Biochemist: Our target is fibrinogen-like protein A, from Deuterostomia, and the binder is an antibody Fv. What surface does it cover?

Target: MAEDGDLTVSTGSDYPRDCSEVRDYLMKFSSRFYTMKSGVYLIQPDDALEPFRVFCNNSIDGGGWTVIQRRVDGSVDFFRKWYDYKHGFGFLNGEFWLGNDKISLDESKEI
Starting binder, heavy-chain then light-chain: VH: EVQLQQSGPELVKPGASVKISCKASGYNFKFLNMNWMKQSPEKSLEWIGEIFTFLVDPTDNQKFKAKATLTVDKSSSTAYMQLKSLTSEDSAVYYCARVKLRYWGQGTSVTVSS VL: DIVLTQSPASLAVSLGQRATISCRASESLLRLGENLLQWYQQKPGQPPKVLIYAASKLHSGVPARFSGSGSGTDFSLNIHPVEEDDIAMYFCQQSASDTLTFGGGTKLEIK

Here is the predicted structure of the unmutated complex.
């Protein structure tokens, strides 16, 4: 507890840079140890002008994976034009494509 | 030293809403995280949920999902919990706590009476 | 939810003697080699104060007369020697699942 980074000194941004930082902070500061929650988080990579939402998978291979695409039940149509693949489509809690603009900004491990 | 200062006691009518604040001080925090607990008279503590500034859906205890909304404002180092559709069963002392429940606020008494 | 059952609900112990408080979990709290159970002390009109984390690790500034033991589903808090300042409620709390839960509490009195 005495060596928790947030409690000594911090001058960082309001948002983690990627899902790997999300995992690191959850492991260190979440009251739910080792029950790392996969879900939708706000990240802001260094080159992003604003934070944006991503799905982080924290249940496999040590966690911290950015999910760029998910298929579950076929509810989202993936036959789309370039504009939609650039900006993303679908729903982060269901089927989605994250968007090429966001994928190019994210330097964390992806699946 | 980390200190958590909660807003004062609330006396409210059934059906109303209340918003409790919890201000953190003592360090420059990279991210603000906060837990919220309910302690009814003569009862054990119940965990309501945990929020980080980067967490989109902060309330994780299903029992409280419809009752409580958790938010944070990093710029003021303040976390908030809004309780809605209050009934007498919501009368309790509510605590904020952070860093794996090491640092606790002083508590906020909420009394719901007609 | 993981149910934590404390016993006894109250106990009275003479000054200088040993107090033992039990906490039994409905499922194992062992995660990655650590037992994710904490002990708290709460005096009237005050918030809880953490005494023990990870079942047996003494929190900074807590007197050595407090100790924790146990693994898996069965845990104990020991206070020896009991002092007047120890009159309080004591709670166990688990962090091994997505929903944190607390035990029902044990009231310690001096007889």
């Amino acid at each position: 507890m005495a060596e928790d980074g947030d409690l000594t000194v911090s001058t960082g941004s309001d948002y983690p840079r990627d899902c790997s930082e999300v995992r690191d902070y959850l492991m260190k500061f979440s009251s739910r140890f080792y029950t790392m929650k996969s879900g939708v988080y706000l990240i802001q990579p260094d080159d992003a002008l604003e934070p944006f939402r991503v799905f982080c998978n924290n249940s496999i291979d040590g966690g911290g994976w950015t999910v760029i695409q998910r298929r579950v039940d076929g509810s989202v149509d993936f036959f789309r034009k370039w504009y939609d693949y650039k900006h993303g489509f679908g729903f982060l809690n269901g089927e989605f494509w994250l968007g090429n603009d966001k994928i190019s900004l994210d330097e964390s491990k992806e699946i | 030293e980390v200190q958590l200062q909660q807003s004062g006691p609330e006396l409210v009518k059934p059906g109303a809403s209340v918003k409790i604040s919890c201000k953190a001080s003592g360090y420059n925090f990279k991210f603000l995280n906060m837990n919220w607990m309910k302690q009814s008279p003569e009862k054990s503590l119940e965990w309501i949920g945990e929020i980080f500034t980067f967490l989109v859906d902060p309330t994780d205890n299903q029992k409280f999902k419809a009752k409580a909304t958790l938010t944070v404002d990093k710029s003021s180092s303040t976390a908030y919990m809004q309780l809605k559709s209050l009934t007498s069963e919501d009368s309790a002392v509510y605590y904020c706590a952070r860093v794996k429940l090491r640092y606790w606020g002083q508590g906020t008494s909420v009394t719901v009476s007609s | 939810d993981i149910v934590l059952t404390q016993s006894p609900a109250s106990l009275a112990v003479s000054l200088g003697q040993r107090a033992t408080i039990s906490c039994r979990a409905s499922e194992s709290l062992l995660r990655l080699g650590e037992n994710l159970l904490q002990w708290y002390q709460q005096k009237p009109g005050q918030p809880p104060k953490v005494l023990i984390y990870a079942a047996s690790k003494l929190h900074s500034g807590v007197p050595a007369r407090f100790s924790g033991s146990g693994s898996g589903t069965d845990f104990s808090l020991n206070i020896h020697p009991v002092e007047e300042d120890d009159i309080a409620m004591y709670f166990c709390q688990q962090s091994a699942s997505d929903t944190l839960t607390f035990g029902g509490g044990t009231k310690l009195e001096i007889k």

Structural biologist: A patch built from loops, a helix and nearby strands. Target Y25, L26 and F29 on the helix and Y41 on a strand offer greasy, aromatic surface. Around them lie polar and charged loop residues such as D14, S30, S31 and R32. Structures and outcomes alike here are computed, not measured, so real binding remains unknown. Binder numbers simply count along each chain.

Biochemist: The first candidate combines heavy-chain N28L and K30Y, both in CDR-H1, with light-chain L32Y in CDR-L1 and L100K in CDR-L3. Should this set be avoided?

Structural biologist: Yes, predicted binding drops, so the start remains the running best. There, heavy-chain K30 hydrogen-bonds to target Y25 and lies against it, light-chain L100 rests on S31 and R32, light-chain L32 touches Y34, and heavy-chain N28 only grazes V9 and S10. The model can't settle where any of the four new side chains sits, so the contacts don't show which one does the harm.

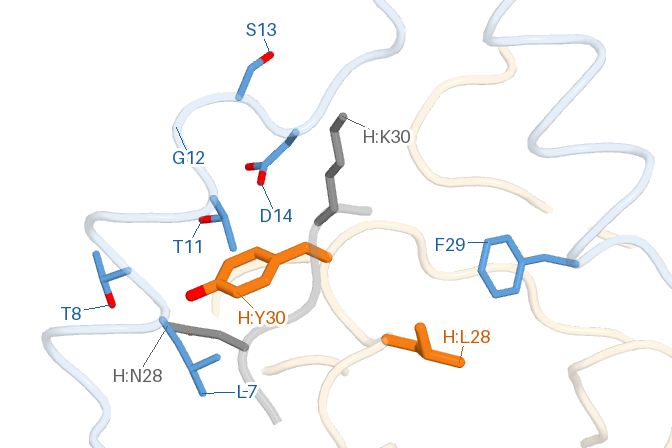
Close-up of heavy-chain K30Y and N28L near target residues including L7, D14 and F29, with the old side chains gray, the new ones orange and the target blue. Only one of the repeated predictions is pictured each time, with dashes for its possible hydrogen bonds; the text counts only contacts that most of the models share.

Biochemist: Say we engineer heavy-chain T53V, in CDR-H2, and light-chain S97G, in CDR-L3, into the binder. Gain, loss, or no real change in binding?

Structural biologist: No real change is predicted, and the running best stays. Heavy-chain residue 53 grazes target D14, Y15 and L42 both before and after. Light-chain S97 grazes R32 and T35, and glycine keeps only the R32 touch. Heavy-chain K100 also loses its contact with M1. Probably neither position had much contact to lose.

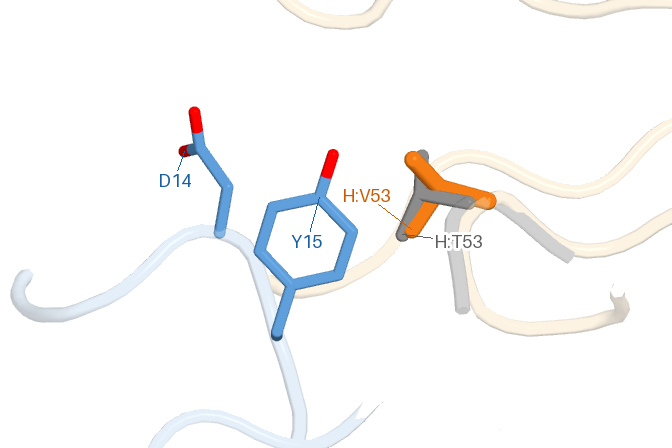
Close-up of heavy-chain T53V beside target D14 and Y15.

Biochemist: Is the heavy-chain T53I variant, with nothing else changed, worse at binding the target than the running best?

Structural biologist: No, the prediction calls it equivalent, so it isn't carried forward. Threonine merely grazes D14, Y15 and L42, whereas the larger, greasier isoleucine lies properly against target Y15. That extra contact seems too small to register by itself.

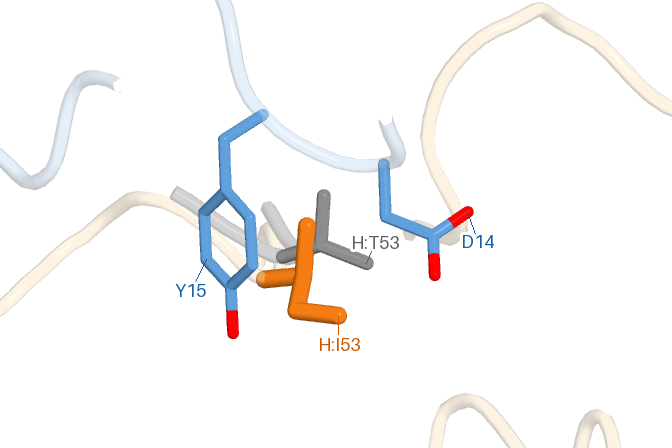
Close-up of heavy-chain T53I beside target D14 and Y15.

Biochemist: Should I prioritize light-chain S97L, in CDR-L3, when choosing which binders to make?

Structural biologist: No particular reason; predicted binding is unchanged and the running best stands. Despite its size, leucine finds no new partner: it grazes target R32 and gives up serine's light touch on T35. Heavy-chain K100 again loses M1. A greasy side chain likely gains little where it has no greasy surface to meet.

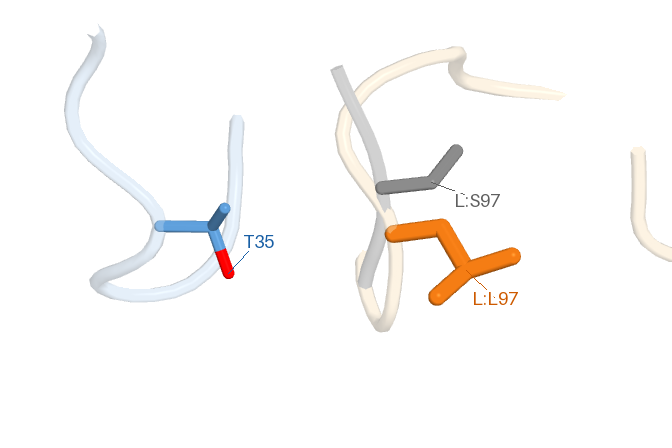
Close-up of light-chain S97L beside target T35.

Biochemist: I'm curious whether light-chain D98L, also in CDR-L3, leaves the target bound more firmly than the running best does.

Structural biologist: No, just as firmly, by the prediction, so the running best holds. Both side chains rest on target T35, and the leucine's backbone adds a hydrogen bond to R32, while heavy-chain L101 loses its contact with S31. Since D98 has no charged partner in this pose, losing its charge may cost little.

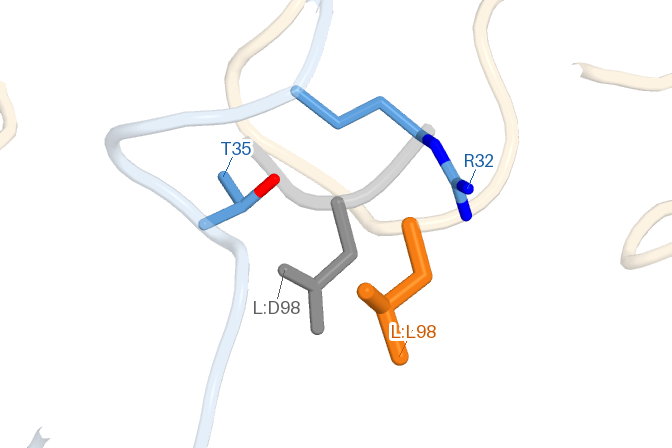
Close-up of light-chain D98L beside target R32 and T35.

Biochemist: Next, heavy-chain K30R in CDR-H1 together with V99N in CDR-H3. Should the pair be avoided?

Structural biologist: No, it is predicted to boost binding, and this candidate becomes the running best. K30 was bonded to target Y25. R30 instead lies on G12, hydrogen-bonds to the backbone of S13 and Y15, and forms a salt bridge with E21, although the like-charged R17 is close. V99 rested on L7; N99 rests on F29 and its side chain bonds to the backbone of E3. The added polar contacts may explain the gain, but the two replacements share the credit.

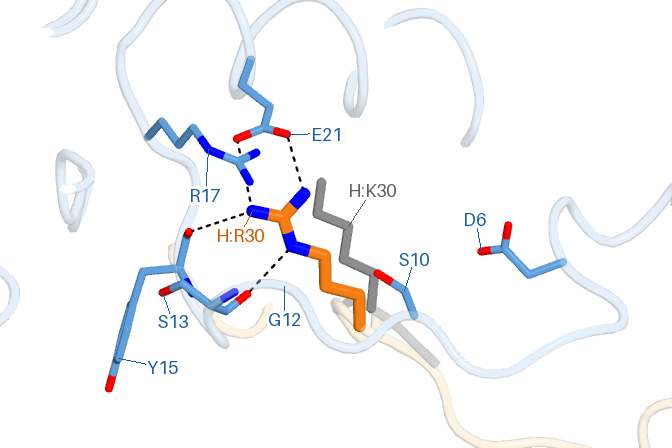
Close-up of heavy-chain K30R near target residues including G12, S13, Y15, R17 and E21.

Biochemist: Say we engineer light-chain R31K, in CDR-L1, and S97D, in CDR-L3, into that new running best. Gain, loss, or no real change?

Structural biologist: No real change in the predictions, so the running best stays. Lysine keeps arginine's place against target F33, and position 97 still only grazes R32. Aspartate's charge could suit R32, yet no salt bridge appears. With the contacts nearly the same, a flat result is unsurprising.

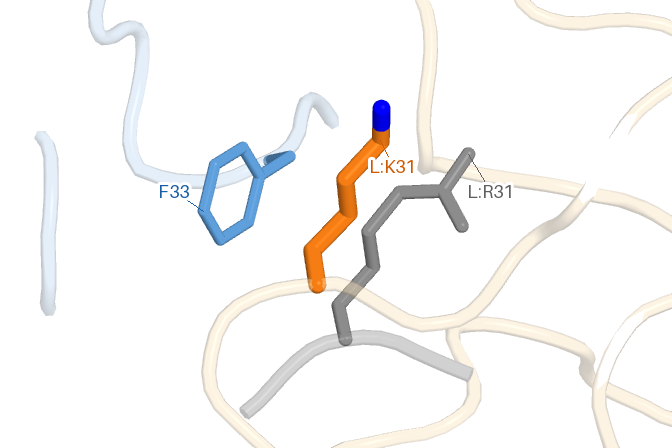
Close-up of light-chain R31K beside target F33.

Biochemist: Now four replacements: heavy-chain F52L, T53I and L55V, all in CDR-H2, plus light-chain D98E in CDR-L3. Is this variant worse at binding the target than the running best?

Structural biologist: No, it is predicted to be better, and it becomes the running best. L52 keeps phenylalanine's contact with target Y25 but gives up L26 and S30. I53 now lies on D14 and Y15, and V55 stays on Y41. E98 rests on T35, where D98 had a backbone hydrogen bond to R32. Elsewhere, heavy-chain N33 gains Y25 and the backbone of E50 bonds to R32, while a few other contacts vanish. That mixed tally doesn't explain the gain, and no single replacement earns it; T53I alone was neutral in the starting binder.

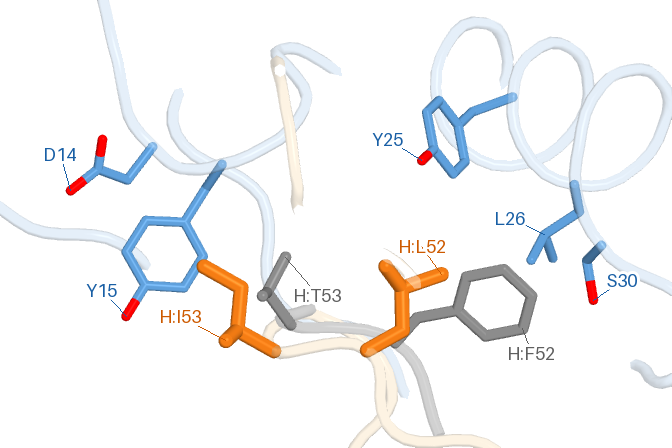
Close-up of heavy-chain F52L and T53I near target D14, Y15, Y25, L26 and S30.

Biochemist: Should I prioritize light-chain H59W, in CDR-L2, when choosing which binders to make?

Structural biologist: No particular reason; binding is predicted to be unchanged, and the running best stays. H59 has no steady partner on the target, while the bulkier tryptophan reaches M1. The backbone of heavy-chain F31 also picks up a hydrogen bond to Y25. Evidently a new contact at the edge needn't bring a predicted gain.

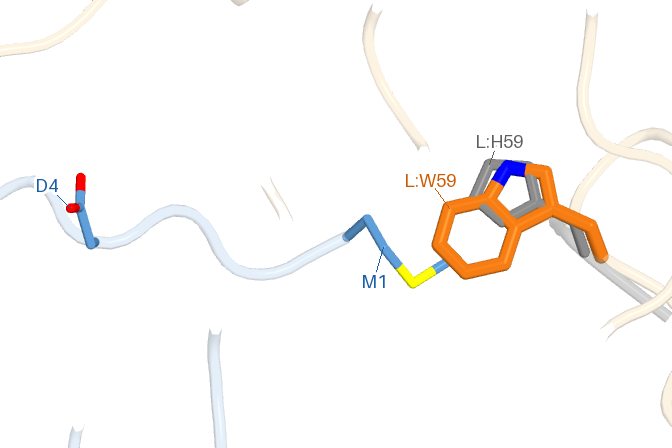
Close-up of light-chain H59W beside target M1 and D4.

Biochemist: I'd appreciate your insight on heavy-chain R30K, I53V and N99V with light-chain E98D. Does the set leave the target bound more firmly than the running best does?

Structural biologist: No, just as firmly, the predictions say, so it isn't adopted. K30 keeps the salt bridge to target E21 but loses arginine's bond to the Y15 backbone. V53 only grazes D14 and Y15, which I53 lay against. V99 rests on F29, which N99 merely grazed, and D98 trades T35 for a salt bridge with K37. Heavy-chain F54 loses Y41. The set largely preserves charge and greasiness, which may be why little changes overall.

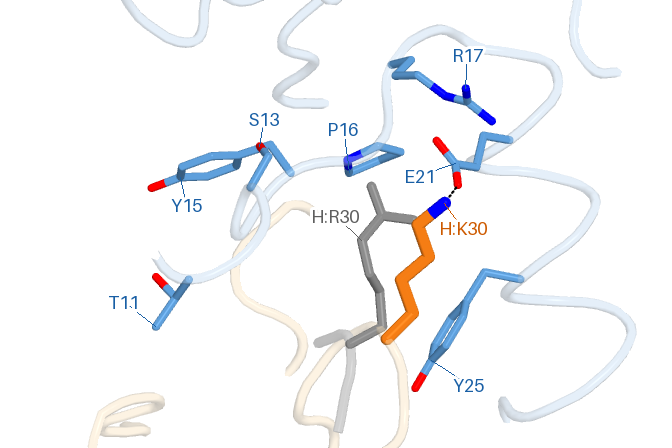
Close-up of heavy-chain R30K near target residues including S13, Y15, R17, E21 and Y25.

Biochemist: And heavy-chain R30K by itself: should it be avoided?

Structural biologist: Not necessarily; it's predicted to be neutral, and R30 stays in the running best. Arginine bonds to the Y15 backbone and pairs with target E21. Lysine loses both, but its side chain bonds to the S13 backbone and lies on Y25. Either long, positively charged side chain seems able to find partners here.

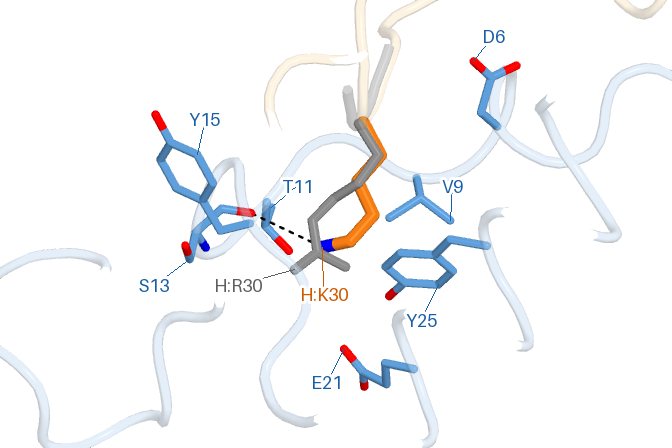
Close-up of heavy-chain R30K near target residues including S13, Y15, E21 and Y25.

Biochemist: Say we engineer heavy-chain E50S, in CDR-H2, into the binder. Gain, loss, or no real change in binding?

Structural biologist: Loss, by the prediction, so E50 stays. Its side chain hydrogen-bonds to target S30 and forms a salt bridge with R32, and its backbone also bonds to R32. S50 only grazes R32. Serine is short and uncharged, so it probably cannot replace that pairing. Heavy-chain R30 also loses E21 here.

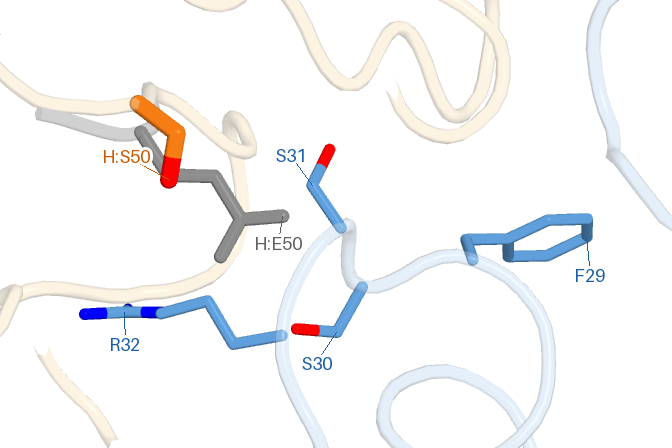
Close-up of heavy-chain E50S beside target F29, S30, S31 and R32.

Biochemist: Is the variant with heavy-chain F31Y, in CDR-H1, and light-chain S95R, in CDR-L3, worse at binding the target than the running best?

Structural biologist: No, it is predicted to be equivalent, so the running best stands. F31 rests on target D14, Y15, P16 and Y25. Tyrosine keeps most of that, adds V9 and F29, and hydrogen-bonds to Y25 and to the backbone of S13 and D14. R95 now rests on S31, which serine only grazed. But the whole pose shifts: heavy-chain R30 swaps E21 for D14, and E50 loses its backbone bond to R32. Gains and losses may offset each other.

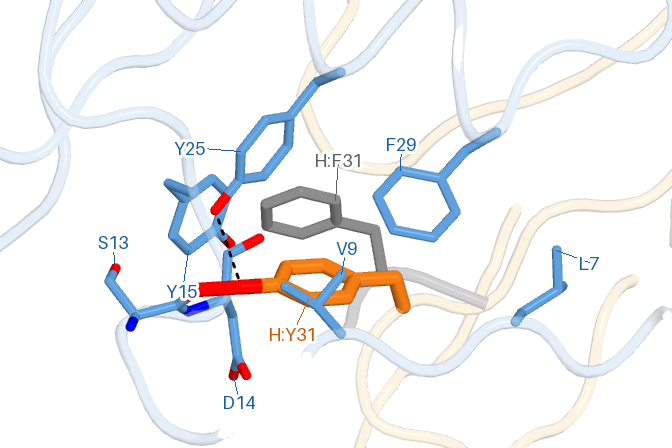
Close-up of heavy-chain F31Y near target residues including V9, S13, D14, Y25 and F29.

Biochemist: Should I prioritize heavy-chain F54T, in CDR-H2, when choosing which binders to make?

Structural biologist: No, deprioritize it; predicted binding falls, and F54 stays. Phenylalanine lies across target P16, V22, Y25, L26, Y41 and L42. Threonine holds only P16 and Y25. It keeps the backbone pairing with L42 and adds a side-chain bond to that residue's backbone, but this doesn't rescue the prediction. The likely reason is the loss of a large greasy surface, though the pose shifts too.

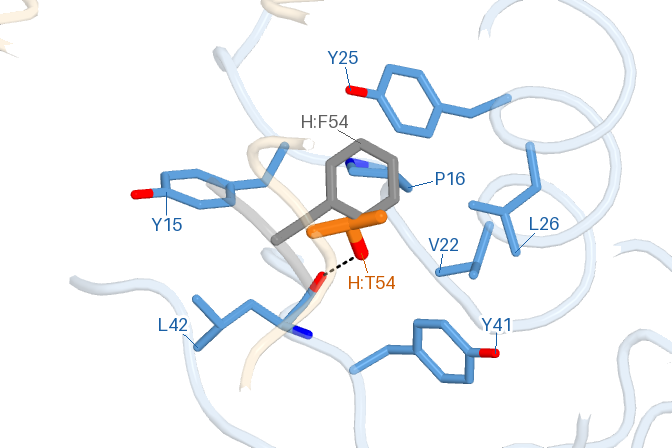
Close-up of heavy-chain F54T near target residues including P16, V22, Y25, L26 and Y41.

Biochemist: I'm curious whether heavy-chain N33S, in CDR-H1, leaves the target bound more firmly than the running best does.

Structural biologist: Yes, more firmly, by the prediction, and it becomes the running best. N33 rests on target Y25, while S33 merely grazes D6 and F29, so the gain isn't from its own contacts. The pose shifts: heavy-chain V2 and F29 now reach L7, and R30 bonds to the G12 backbone, though it loses E21, and F31 leaves D14 and Y15. Perhaps the smaller side chain permits this rearrangement, but the contacts don't prove it.

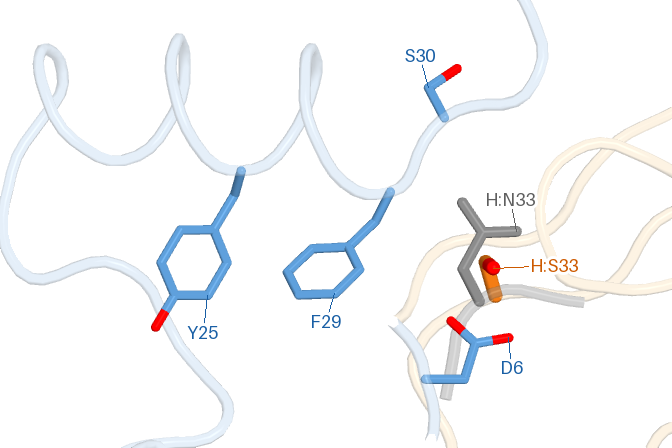
Close-up of heavy-chain N33S beside target D6, Y25, F29 and S30.

Biochemist: Next, heavy-chain E50T and V55I, both in CDR-H2, with light-chain A96L and E98S in CDR-L3. Should this set be avoided?

Structural biologist: Yes, predicted binding drops by a large margin, and the running best stays. E50 bonds to target S30 and S31 and pairs with R32; T50 only grazes S30. Light-chain E98 pairs with K37, which S98 doesn't touch. I55 keeps Y41, and L96 gains a backbone bond to T35. Heavy-chain V2 and F29 also lose L7. Removing two negative charges that face positive residues is a plausible cause, but the four replacements can't be separated.

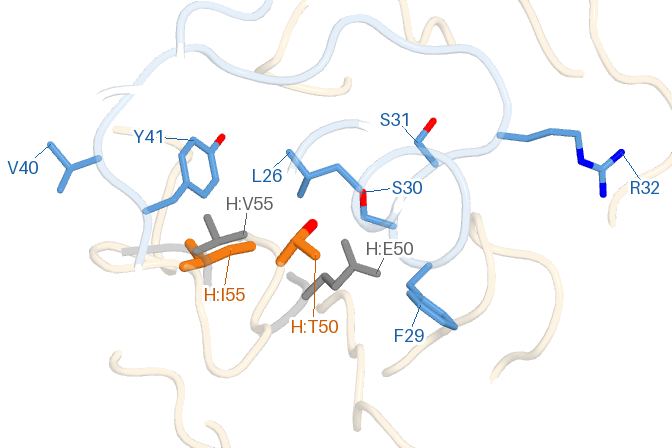
Close-up of heavy-chain E50T and V55I near target residues including S30, S31, R32 and Y41.

Biochemist: Say we engineer heavy-chain F54L, V56H and P58R, all in CDR-H2, and light-chain L36V, in CDR-L1, into the binder. Gain, loss, or no real change in binding?

Structural biologist: Loss, the predictions say, so the running best is kept. L54 still lies on target P16 and Y25 but loses L26 and the backbone pairing with L42. V56 sits on V40, Y41 and R53; H56 leaves them for D14 and Y15. R58 finds no steady partner where P58 grazed R32, and V36 stays on F33. Losing the strand contacts may matter most, but the set is inseparable and the pose shifts.

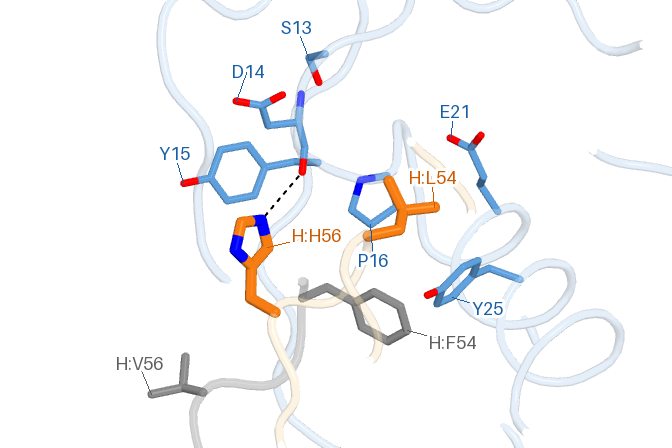
Close-up of heavy-chain F54L and V56H near target residues including D14, Y15, P16 and Y25, with the old binder laid onto the new pose.

Biochemist: So which design comes out on top?

Structural biologist: The one that gained N33S. Beyond the start it carries heavy-chain K30R, N33S, F52L, T53I, L55V and V99N, plus light-chain D98E. It is predicted to bind far better than the start, with moderate confidence in its modelled interface.

Final binder, heavy-chain then light-chain: VH: EVQLQQSGPELVKPGASVKISCKASGYNFRFLSMNWMKQSPEKSLEWIGEILIFVVDPTDNQKFKAKATLTVDKSSSTAYMQLKSLTSEDSAVYYCARNKLRYWGQGTSVTVSS VL: DIVLTQSPASLAVSLGQRATISCRASESLLRLGENLLQWYQQKPGQPPKVLIYAASKLHSGVPARFSGSGSGTDFSLNIHPVEEDDIAMYFCQQSASETLTFGGGTKLEIK

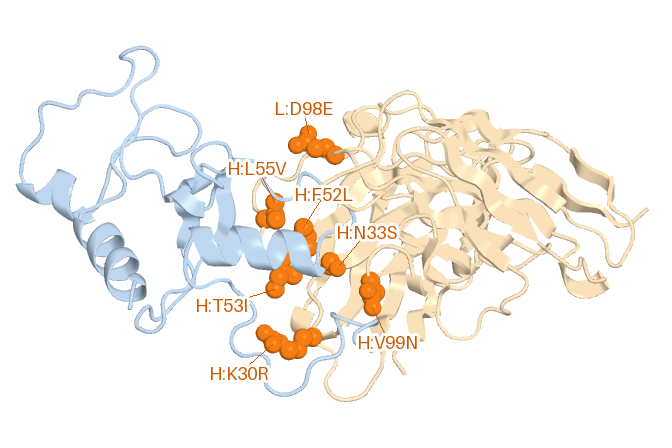
The whole final complex, with the target pale blue, the binder pale orange, and the side chains that differ from the start as orange spheres.

Biochemist: What does this target want from a binder, then?

Structural biologist: The predictions favor a negative side chain at heavy-chain 50, long enough to reach target S30, S31 and R32. E50S alone is predicted to hurt, and E50T sits in the set that fell furthest. They also favor a large aromatic at heavy-chain 54, over P16, Y25 and L26: threonine alone loses, and leucine appears in a losing set. Keeping V56 against V40, Y41 and R53 looks prudent, though histidine was never tried alone.

At heavy-chain 30, choose a long positive side chain for the loop around G12, S13 and D14; arginine and lysine look interchangeable, while tyrosine appears only in a losing set. At 33, small serine is favored over asparagine.

Other positions look forgiving. Heavy-chain 53 accepts threonine, valine or isoleucine with little predicted change, and light-chain 97 tolerates glycine, leucine or aspartate. At light-chain 98, glutamate can pair with K37, but its own contribution is unproven. Above all, avoid trading E50 or F54 for something small, and don't count on extra contacts at the edge to make up for it.